The target is an MmcQ/YjbR family DNA-binding protein from Hyphomicrobiales, and the sequence shown may be one domain of it. The binder is a nanobody, a single antibody domain of 125 residues that usually meets its target through three loops, CDR1 to CDR3. Residues are numbered sequentially along each chain as shown.

Target sequence: MTPEDVRRIALELPAATEKSHFGKPDFRVRDRVFATLPEDGNAVVKLTRDQQEMMCAAEPAVFRPVDGGWGKQGWTLVMLAVADEKTLRSVLVTVWRNTAPATLRKAFDLAGGGNRIDVGQRN

Starting design: QVQLVESGGGVVQPGRSLRLSCAASGSTDRIFIMGWYRQAPGKQRELVASIMGPGNTTNYADSVKGRFTISRDNSKNTMYLQMNSLKPEDTAVYYCYAELAYGDDDDEDADNEYWGQGTQVTVSS

Computed backbone of the complex, before any changes:
Amino acid sequence: MTPEDVRRIALELPAATEKSHFGKPDFRVRDRVFATLPEDGNAVVKLTRDQQEMMCAAEPAVFRPVDGGWGKQGWTLVMLAVADEKTLRSVLVTVWRNTAPATLRKAFDLAGGGNRIDVGQRN
Amino acid sequence: QVQLVESGGGVVQPGRSLRLSCAASGSTDRIFIMGWYRQAPGKQRELVASIMGPGNTTNYADSVKGRFTISRDNSKNTMYLQMNSLKPEDTAVYYCYAELAYGDDDDEDADNEYWGQGTQVTVSS
Repeated sequence: MTPEDVRRIALELPAATEKSHFGKPDFRVRDRVFATLPEDGNAVVKLTRDQQEMMCAAEPAVFRPVDGGWGKQGWTLVMLAVADEKTLRSVLVTVWRNTAPATLRKAFDLAGGGNRIDVGQRN
Repeated sequence: QVQLVESGGGVVQPGRSLRLSCAASGSTDRIFIMGWYRQAPGKQRELVASIMGPGNTTNYADSVKGRFTISRDNSKNTMYLQMNSLKPEDTAVYYCYAELAYGDDDDEDADNEYWGQGTQVTVSS
């Protein structure tokens, strides 16, 4: 995947917007950042600590905590060169859900979410 | 909420150095970006330098590259701007700036951007 793929997928999410500092994009819902594109061609996302542990253990080639205290707070590097689209969509929906207001999150889930899993199973 | 307090401004001769500090307090664990803006008399405010927490990425305006260095204290909550080889064109009020990543509360879009009150830097002979 590429930084452009991150932009495309992130901006499909409800109320997602893009802002930048010195040409480095970040993606927001209600002005709160859920993902950013640093200059190295990867992405950084804020996971909960439990999510970070699970994802880094399951896919260590794709997900790594960022160095230092930021990593301990859940900030996680996404290795775009090795991530497939399904994995990237899943993590971007996850961090958008972590950041979005409850009303937006509930509306998203009722519409079937990013992959429609909940619509067929739990109406 | 975050509070930002700048210090280290002053009057110096061209070619000298100053070090600005920005102490952050409050919900500092949510800070995603910190940086410095400046506003010179008769000019628009401009972004001078920023540091993004994740990846520890630094960025600089072209006018200050090679002369200014932004850094953070390893004990966290304090950001610095080391300003070397100061020029009269660097004369401005310097503002500390912070943006928060996200909050746990479901309050509306509360302010995610915070500003210090500013510190004057004057470079003159």

The starting nanobody had a CDR2 with Met52, Gly53, Pro54 and Gly55 in a row, and a long CDR3 rich in Asp and Glu. Its modelled placement on the target was too uncertain to say which residues touched. Both the structures and the binding outcomes described here were computed; none was measured. Each step below changed one or two residues of the best design so far, called the template.

When N112M, near the end of CDR3, was introduced into the template, predicted binding was left essentially unchanged. The mutation replaced a polar side chain with a longer, nonpolar one. Neither version had a dependable placement, so the contacts could not explain the result. The template stayed as it was.

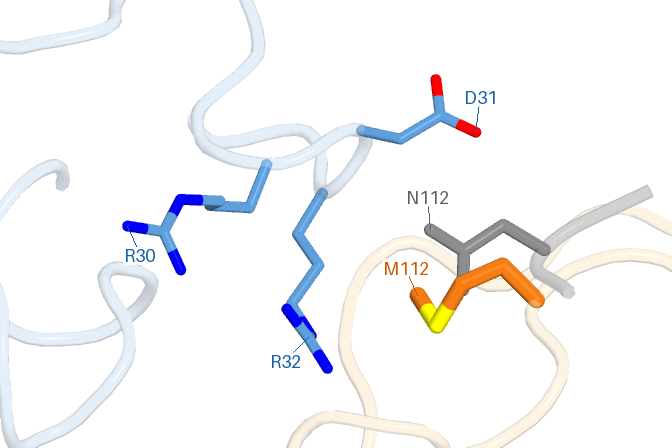
Close-up of N112M, with the old side chain in gray, the new one in orange and the target's Arg30, Asp31 and Arg32 in blue. Only one of the repeated predictions is pictured each time, with dashes for its possible hydrogen bonds; some don't hold up in repeat predictions, and the text doesn't count them.

The second step paired G55Q in CDR2 with Y97W in CDR3. Seemingly, the G55Q/Y97W variant's predicted affinity was lower than the template's. Gln gave position 55 a polar side chain where Gly had none, while Trp enlarged an aromatic residue. With no reliable placement before or after, neither mutation could be singled out as the cause, and both were dropped.

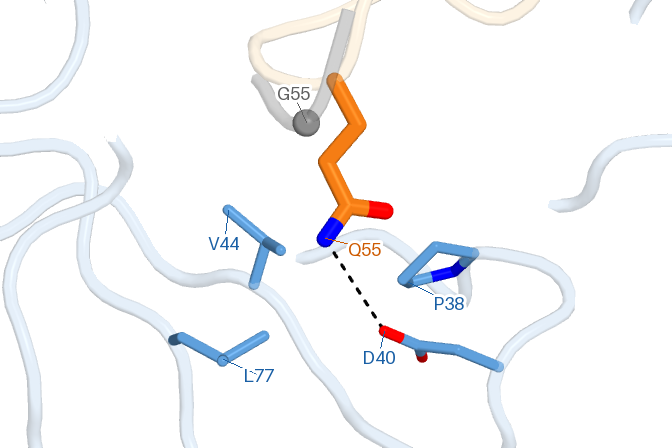
Close-up of G55Q, with the target's Pro38, Asp40, Val44 and Leu77.

Mutation M52Q, in CDR2: predicted effect unfavorable for binding. It exchanged a flexible nonpolar side chain for a polar one of similar length. The placement was again unsettled in both versions, so the contacts offered no explanation. Met52 remained in the template.

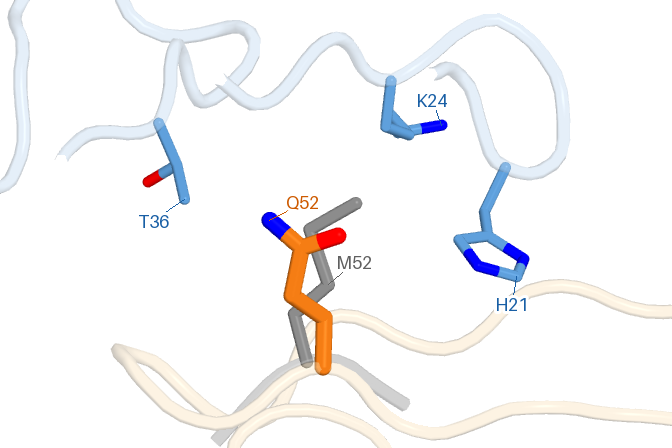
Close-up of M52Q, with the target's His21, Lys24 and Thr36.

The next step combined G55I in CDR2 with A101W in CDR3. With G55I/A101W, the binder was predicted to hold the target much more firmly. Now there were contacts to describe: Ile55 lay against the target's Pro38, Val44 and Val66, and Trp101 against Val33, Phe34, Val45, Lys46 and Trp75. The likely reason is that two large nonpolar side chains covered a largely nonpolar surface that Gly and Ala could not fill. The pair became the new template, though the step did not show how much each mutation gave.

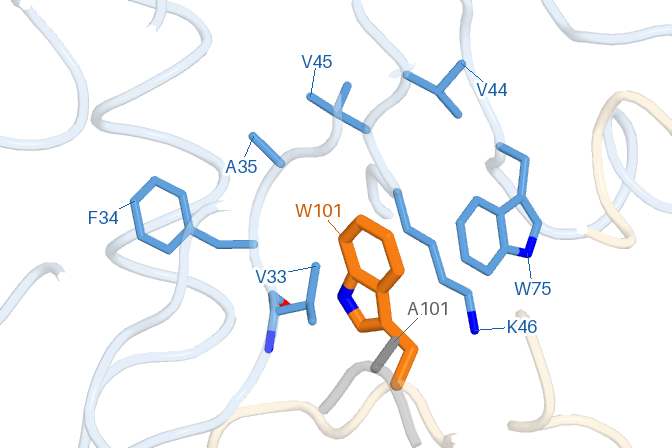
Close-up of A101W, with the target's Val33, Phe34, Ala35, Val44, Val45, Lys46 and Trp75.

When E99D, in CDR3, was introduced into this template, predicted binding was left essentially unchanged. Glu99 had formed a salt bridge with the target's Arg28. The shorter Asp99 kept it and added one with Lys19, but came close to Asp31, which is also negative. The whole pose shifted as well: Phe32 and Ile33 gained contacts, while Met52 lost Pro38 and Val44, and Gly53 lost a backbone hydrogen bond to Trp70. These gains and losses may have cancelled out. Glu99 was kept.

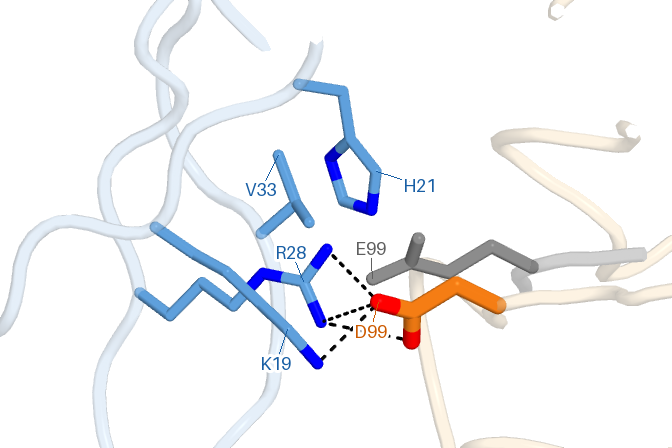
Close-up of E99D, with the target's Lys19, His21, Arg28 and Val33.

The following step joined I55V in CDR2 to E108D in CDR3. Seemingly, the I55V/E108D variant's predicted affinity was lower than the template's. Ile55 had rested on Pro38, Val44 and Val66; Val55 reached only Pro38. Glu108 had lain against Pro101, and Asp108 made only marginal contact there and at Arg32. Both new side chains are one carbon shorter, which probably cost contact, and a new salt bridge from Glu99 to Lys19 did not make up for it. The two effects could not be separated, and neither mutation was kept.

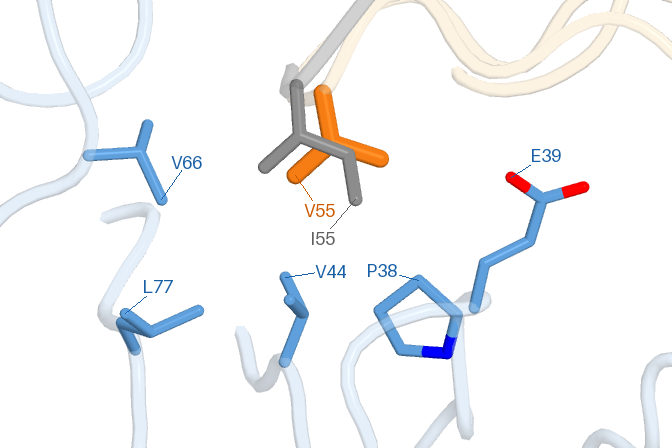
Close-up of I55V, with the target's Pro38, Glu39, Val44, Val66 and Leu77.

Mutation G53R, in CDR2: predicted effect unfavorable for binding. Gly53 had made a hydrogen bond to the target's Trp70 through its backbone. Arg53 lost that bond and laid its side chain against Trp70 instead. Its neighbors moved too, with Met52 giving up Thr36 and Val44, and Ile55 giving up Val44, while Pro54 gained Val44 and Val66. A long, charged side chain in place of none may have disturbed this tightly packed loop. Gly53 stayed.

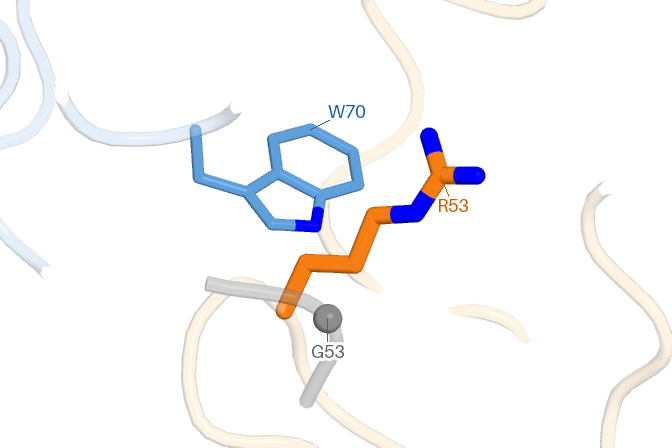
Close-up of G53R, with the target's Trp70.

The next step put I55L in CDR2 together with E99F in CDR3. With I55L/E99F, the binder was predicted to hold the target much less firmly. The modelled placement was no longer dependable, so the contacts of Ile55 with Pro38, Val44 and Val66, and the salt bridge from Glu99 to Arg28, could not be counted on. Phe99 has no charge with which to answer Arg28, a plausible part of the loss, but the share due to Leu55 is unknown. Both mutations were discarded.

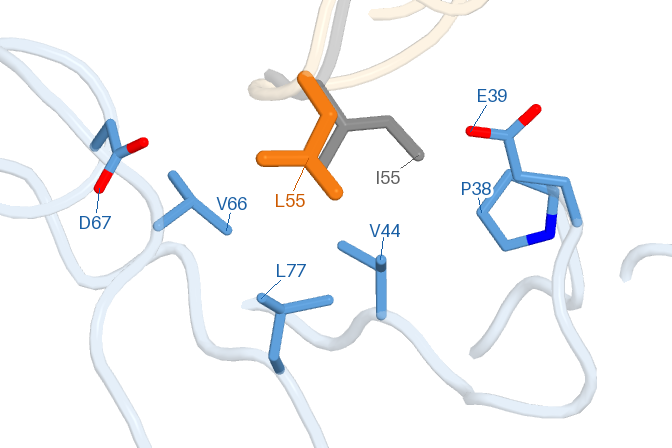
Close-up of I55L, the variant laid onto the earlier design's pose, with the target's Pro38, Glu39, Val44, Val66, Asp67 and Leu77.

When M52Y, in CDR2, was introduced into the template, predicted binding was greatly improved. Met52 had already lain against the target's Thr36, Pro38 and Val44. Tyr52 kept all three contacts and added a hydrogen bond to Thr36. Phe32 also reached Trp70, although Ile55 lost Val44. Tyr probably suited the spot because its ring can cover nonpolar neighbors while its hydroxyl group can hydrogen-bond. As the only mutation in the step, M52Y accounts for the gain, and it was carried forward.

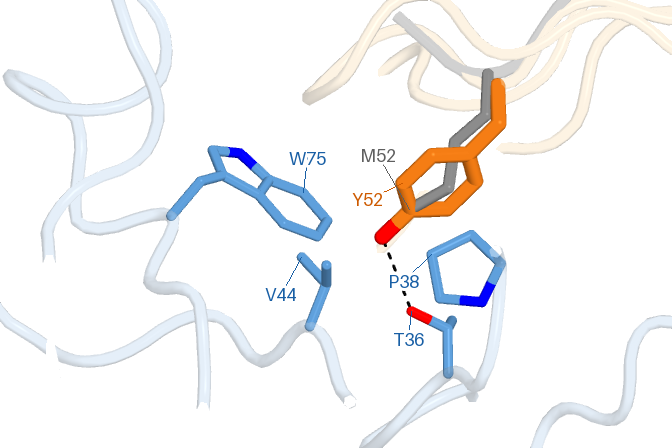
Close-up of M52Y, with the target's Thr36, Pro38, Val44 and Trp75.

The next step changed CDR1 and CDR2 at once, with F32T and Y52Q. Seemingly, the F32T/Y52Q variant's predicted affinity was much lower than the template's. Phe32 had covered Val33, Trp70 and Trp75, and Tyr52 had held Thr36, Pro38 and Val44. After the change, no dependable placement remained. Losing two aromatic rings from a largely nonpolar contact area is a likely cause, though the step cannot divide the blame. The template kept Phe32 and Tyr52.

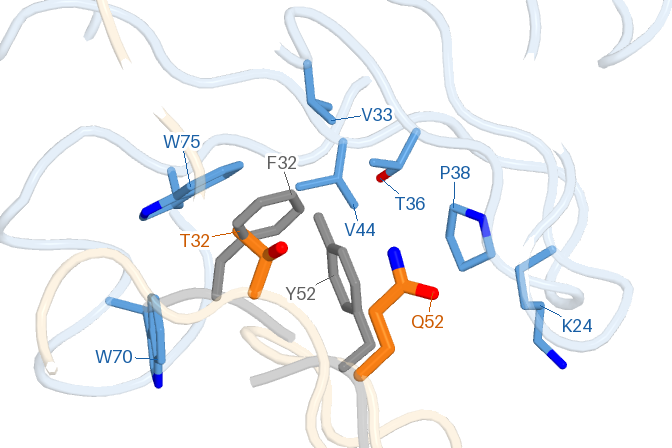
Close-up of F32T and Y52Q, with the target's Lys24, Val33, Thr36, Pro38, Val44, Trp70 and Trp75.

Mutations G103N and D107G, both in CDR3: predicted effect neutral for binding. Gly103 had only grazed the target's Arg32, Asn98 and Thr99; Asn103 made a backbone hydrogen bond to Arg32. Residue 107 kept its own hydrogen bond to Arg32, presumably because the backbone supplies it and the Asp side chain was not needed. Elsewhere, Asp104 lost contacts with Asn98 and Arg105, and Glu99 came near the like-charged Asp26. The template was not changed.

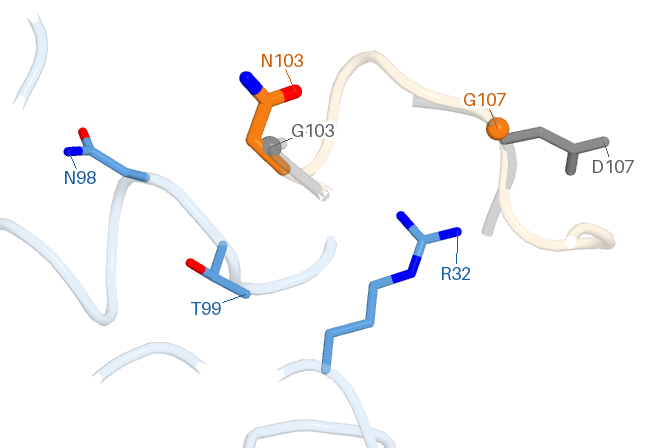
Close-up of G103N and D107G, with the target's Arg32, Asn98 and Thr99.

G53R was then tried again, now beside Tyr52. With G53R, the binder was predicted to hold the target just as firmly. As before, the backbone hydrogen bond to Trp70 gave way to side-chain contact with the same residue. This time the neighboring CDR2 contacts were not lost, and Trp101 gained a hydrogen bond to the backbone of Val33, which may be why the cost disappeared. With no gain to justify it, Arg53 was left out.

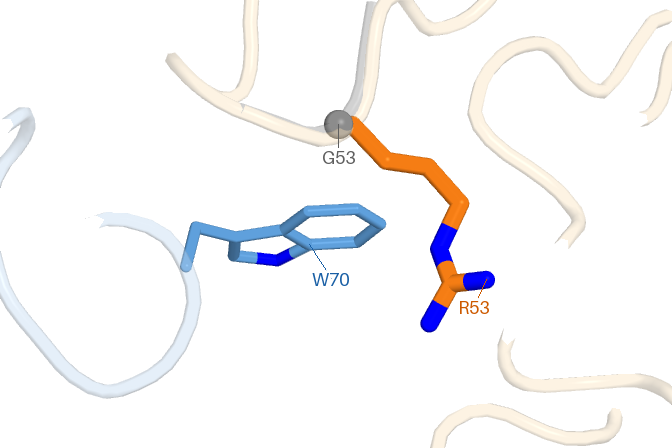
Close-up of G53R, with the target's Trp70.

When F32N in CDR1 and Y102R in CDR3 were introduced together into the template, predicted binding was greatly weakened. Phe32 had covered Val33, Trp70 and Trp75, whereas Asn32 made only slight contact with the two Trp residues. Tyr102 had lain against Arg32, and Arg102 hardly met it, perhaps because the two positive charges repel. Tyr52 also lost its hydrogen bond to Thr36 and its contacts with Pro38 and Val44. The separate effects remain unknown, and both mutations were rejected.

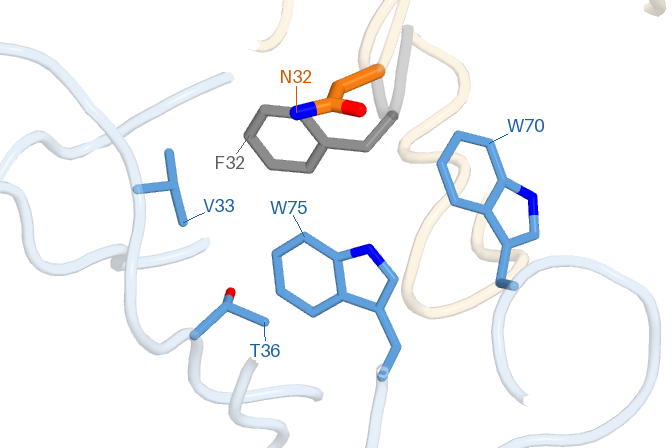
Close-up of F32N, with the target's Val33, Thr36, Trp70 and Trp75.

E99D was also tried again, alone, on the template with Tyr52. Seemingly, the E99D variant's predicted affinity was the same as the template's. Asp99 kept the salt bridge with Arg28 and added Lys19, and Tyr97 gained hydrogen bonds to Lys19 and His21. Against this, Phe32 lost Trp70 and Asp104 lost Arg105, which may have offset the gains. Glu99 stayed for the time being.

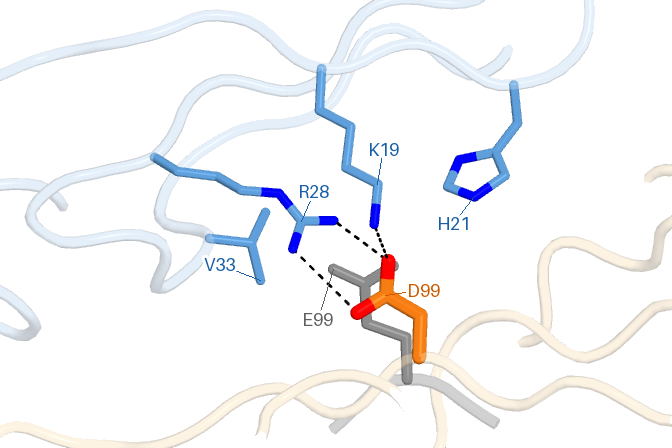
Close-up of E99D, with the target's Lys19, His21, Arg28 and Val33.

Mutations I55G in CDR2 and W101A in CDR3: predicted effect strongly unfavorable for binding. In the template, Ile55 rested on Pro38, Glu39 and Val66, and Trp101 on Lys46 and Trp75. With Gly and Ala there, the placement became unreliable. The probable reason is the loss of two large nonpolar side chains, but the step does not show which mattered more. Ile55 and Trp101 were retained.

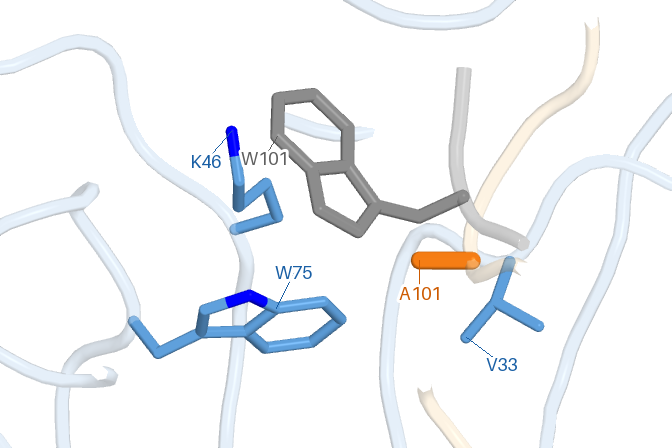
Close-up of W101A, with the target's Val33, Lys46 and Trp75.

The next step paired E99D with N112M, both in CDR3. With E99D/N112M, the binder was predicted to hold the target more firmly. Asp99 bridged both Lys19 and Arg28, where Glu99 had bridged only Arg28. Asn112 had hydrogen-bonded to the backbone of Asp31; Met112 instead lay against Asp31 and Arg32. Phe32 gained Thr36 but lost Trp75, Ile33 gained His21, and Tyr97 gained a hydrogen bond to Lys19. E99D alone had been neutral on this same template, so the gain seems to need Met112, alone or in combination; N112M was not tried alone here. Both mutations were carried forward.

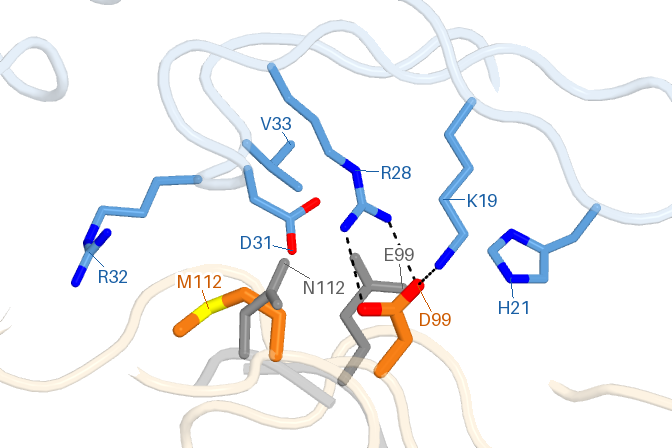
Close-up of E99D and N112M, with the target's Lys19, His21, Arg28, Asp31, Arg32 and Val33.

That variant was the best design overall, predicted to bind far better than the starting one. It carries M52Y, G55I, E99D, A101W and N112M.

Best design: QVQLVESGGGVVQPGRSLRLSCAASGSTDRIFIMGWYRQAPGKQRELVASIYGPINTTNYADSVKGRFTISRDNSKNTMYLQMNSLKPEDTAVYYCYADLWYGDDDDEDADMEYWGQGTQVTVSS

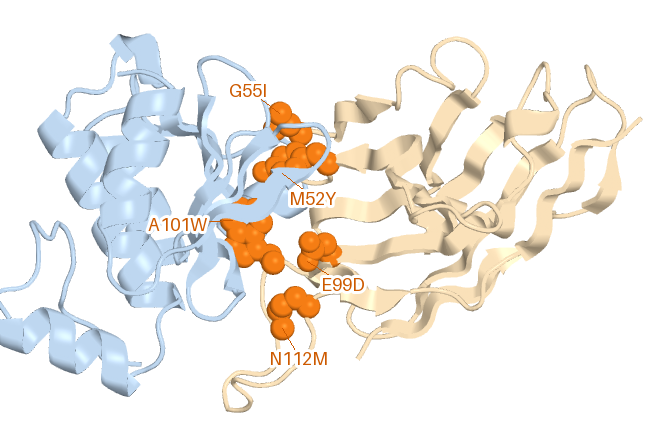
The whole final complex, with the target in pale blue, the binder in pale orange, and the side chains that differ from the start as orange spheres.

The predictions favor a binder that covers this target's nonpolar surface with large side chains and meets its positive rim with negative ones. Position 52 has the clearest evidence: Tyr, touching Thr36, Pro38 and Val44, did far better than Met, and Gln did worse than Met. At position 101, Trp sits among Val33, Val44, Val45 and Trp75, and at position 55, Ile meets Pro38 and Val66. Every step that replaced Ile55 scored worse, but 55 and 101 were never changed alone, so their separate worth is uncertain. The same doubt applies to Phe32, which was lost only alongside another residue.

At position 99, an acid suits Lys19 and Arg28. Asp and Glu were equivalent when swapped alone, and Asp was favored only together with Met112. Gly53 is best left alone, since Arg there was harmful once and neutral once. What the predictions advise against is polar or very small side chains at the nonpolar positions 32, 52, 55 and 101, and, more tentatively, a positive charge at 102, facing Arg32.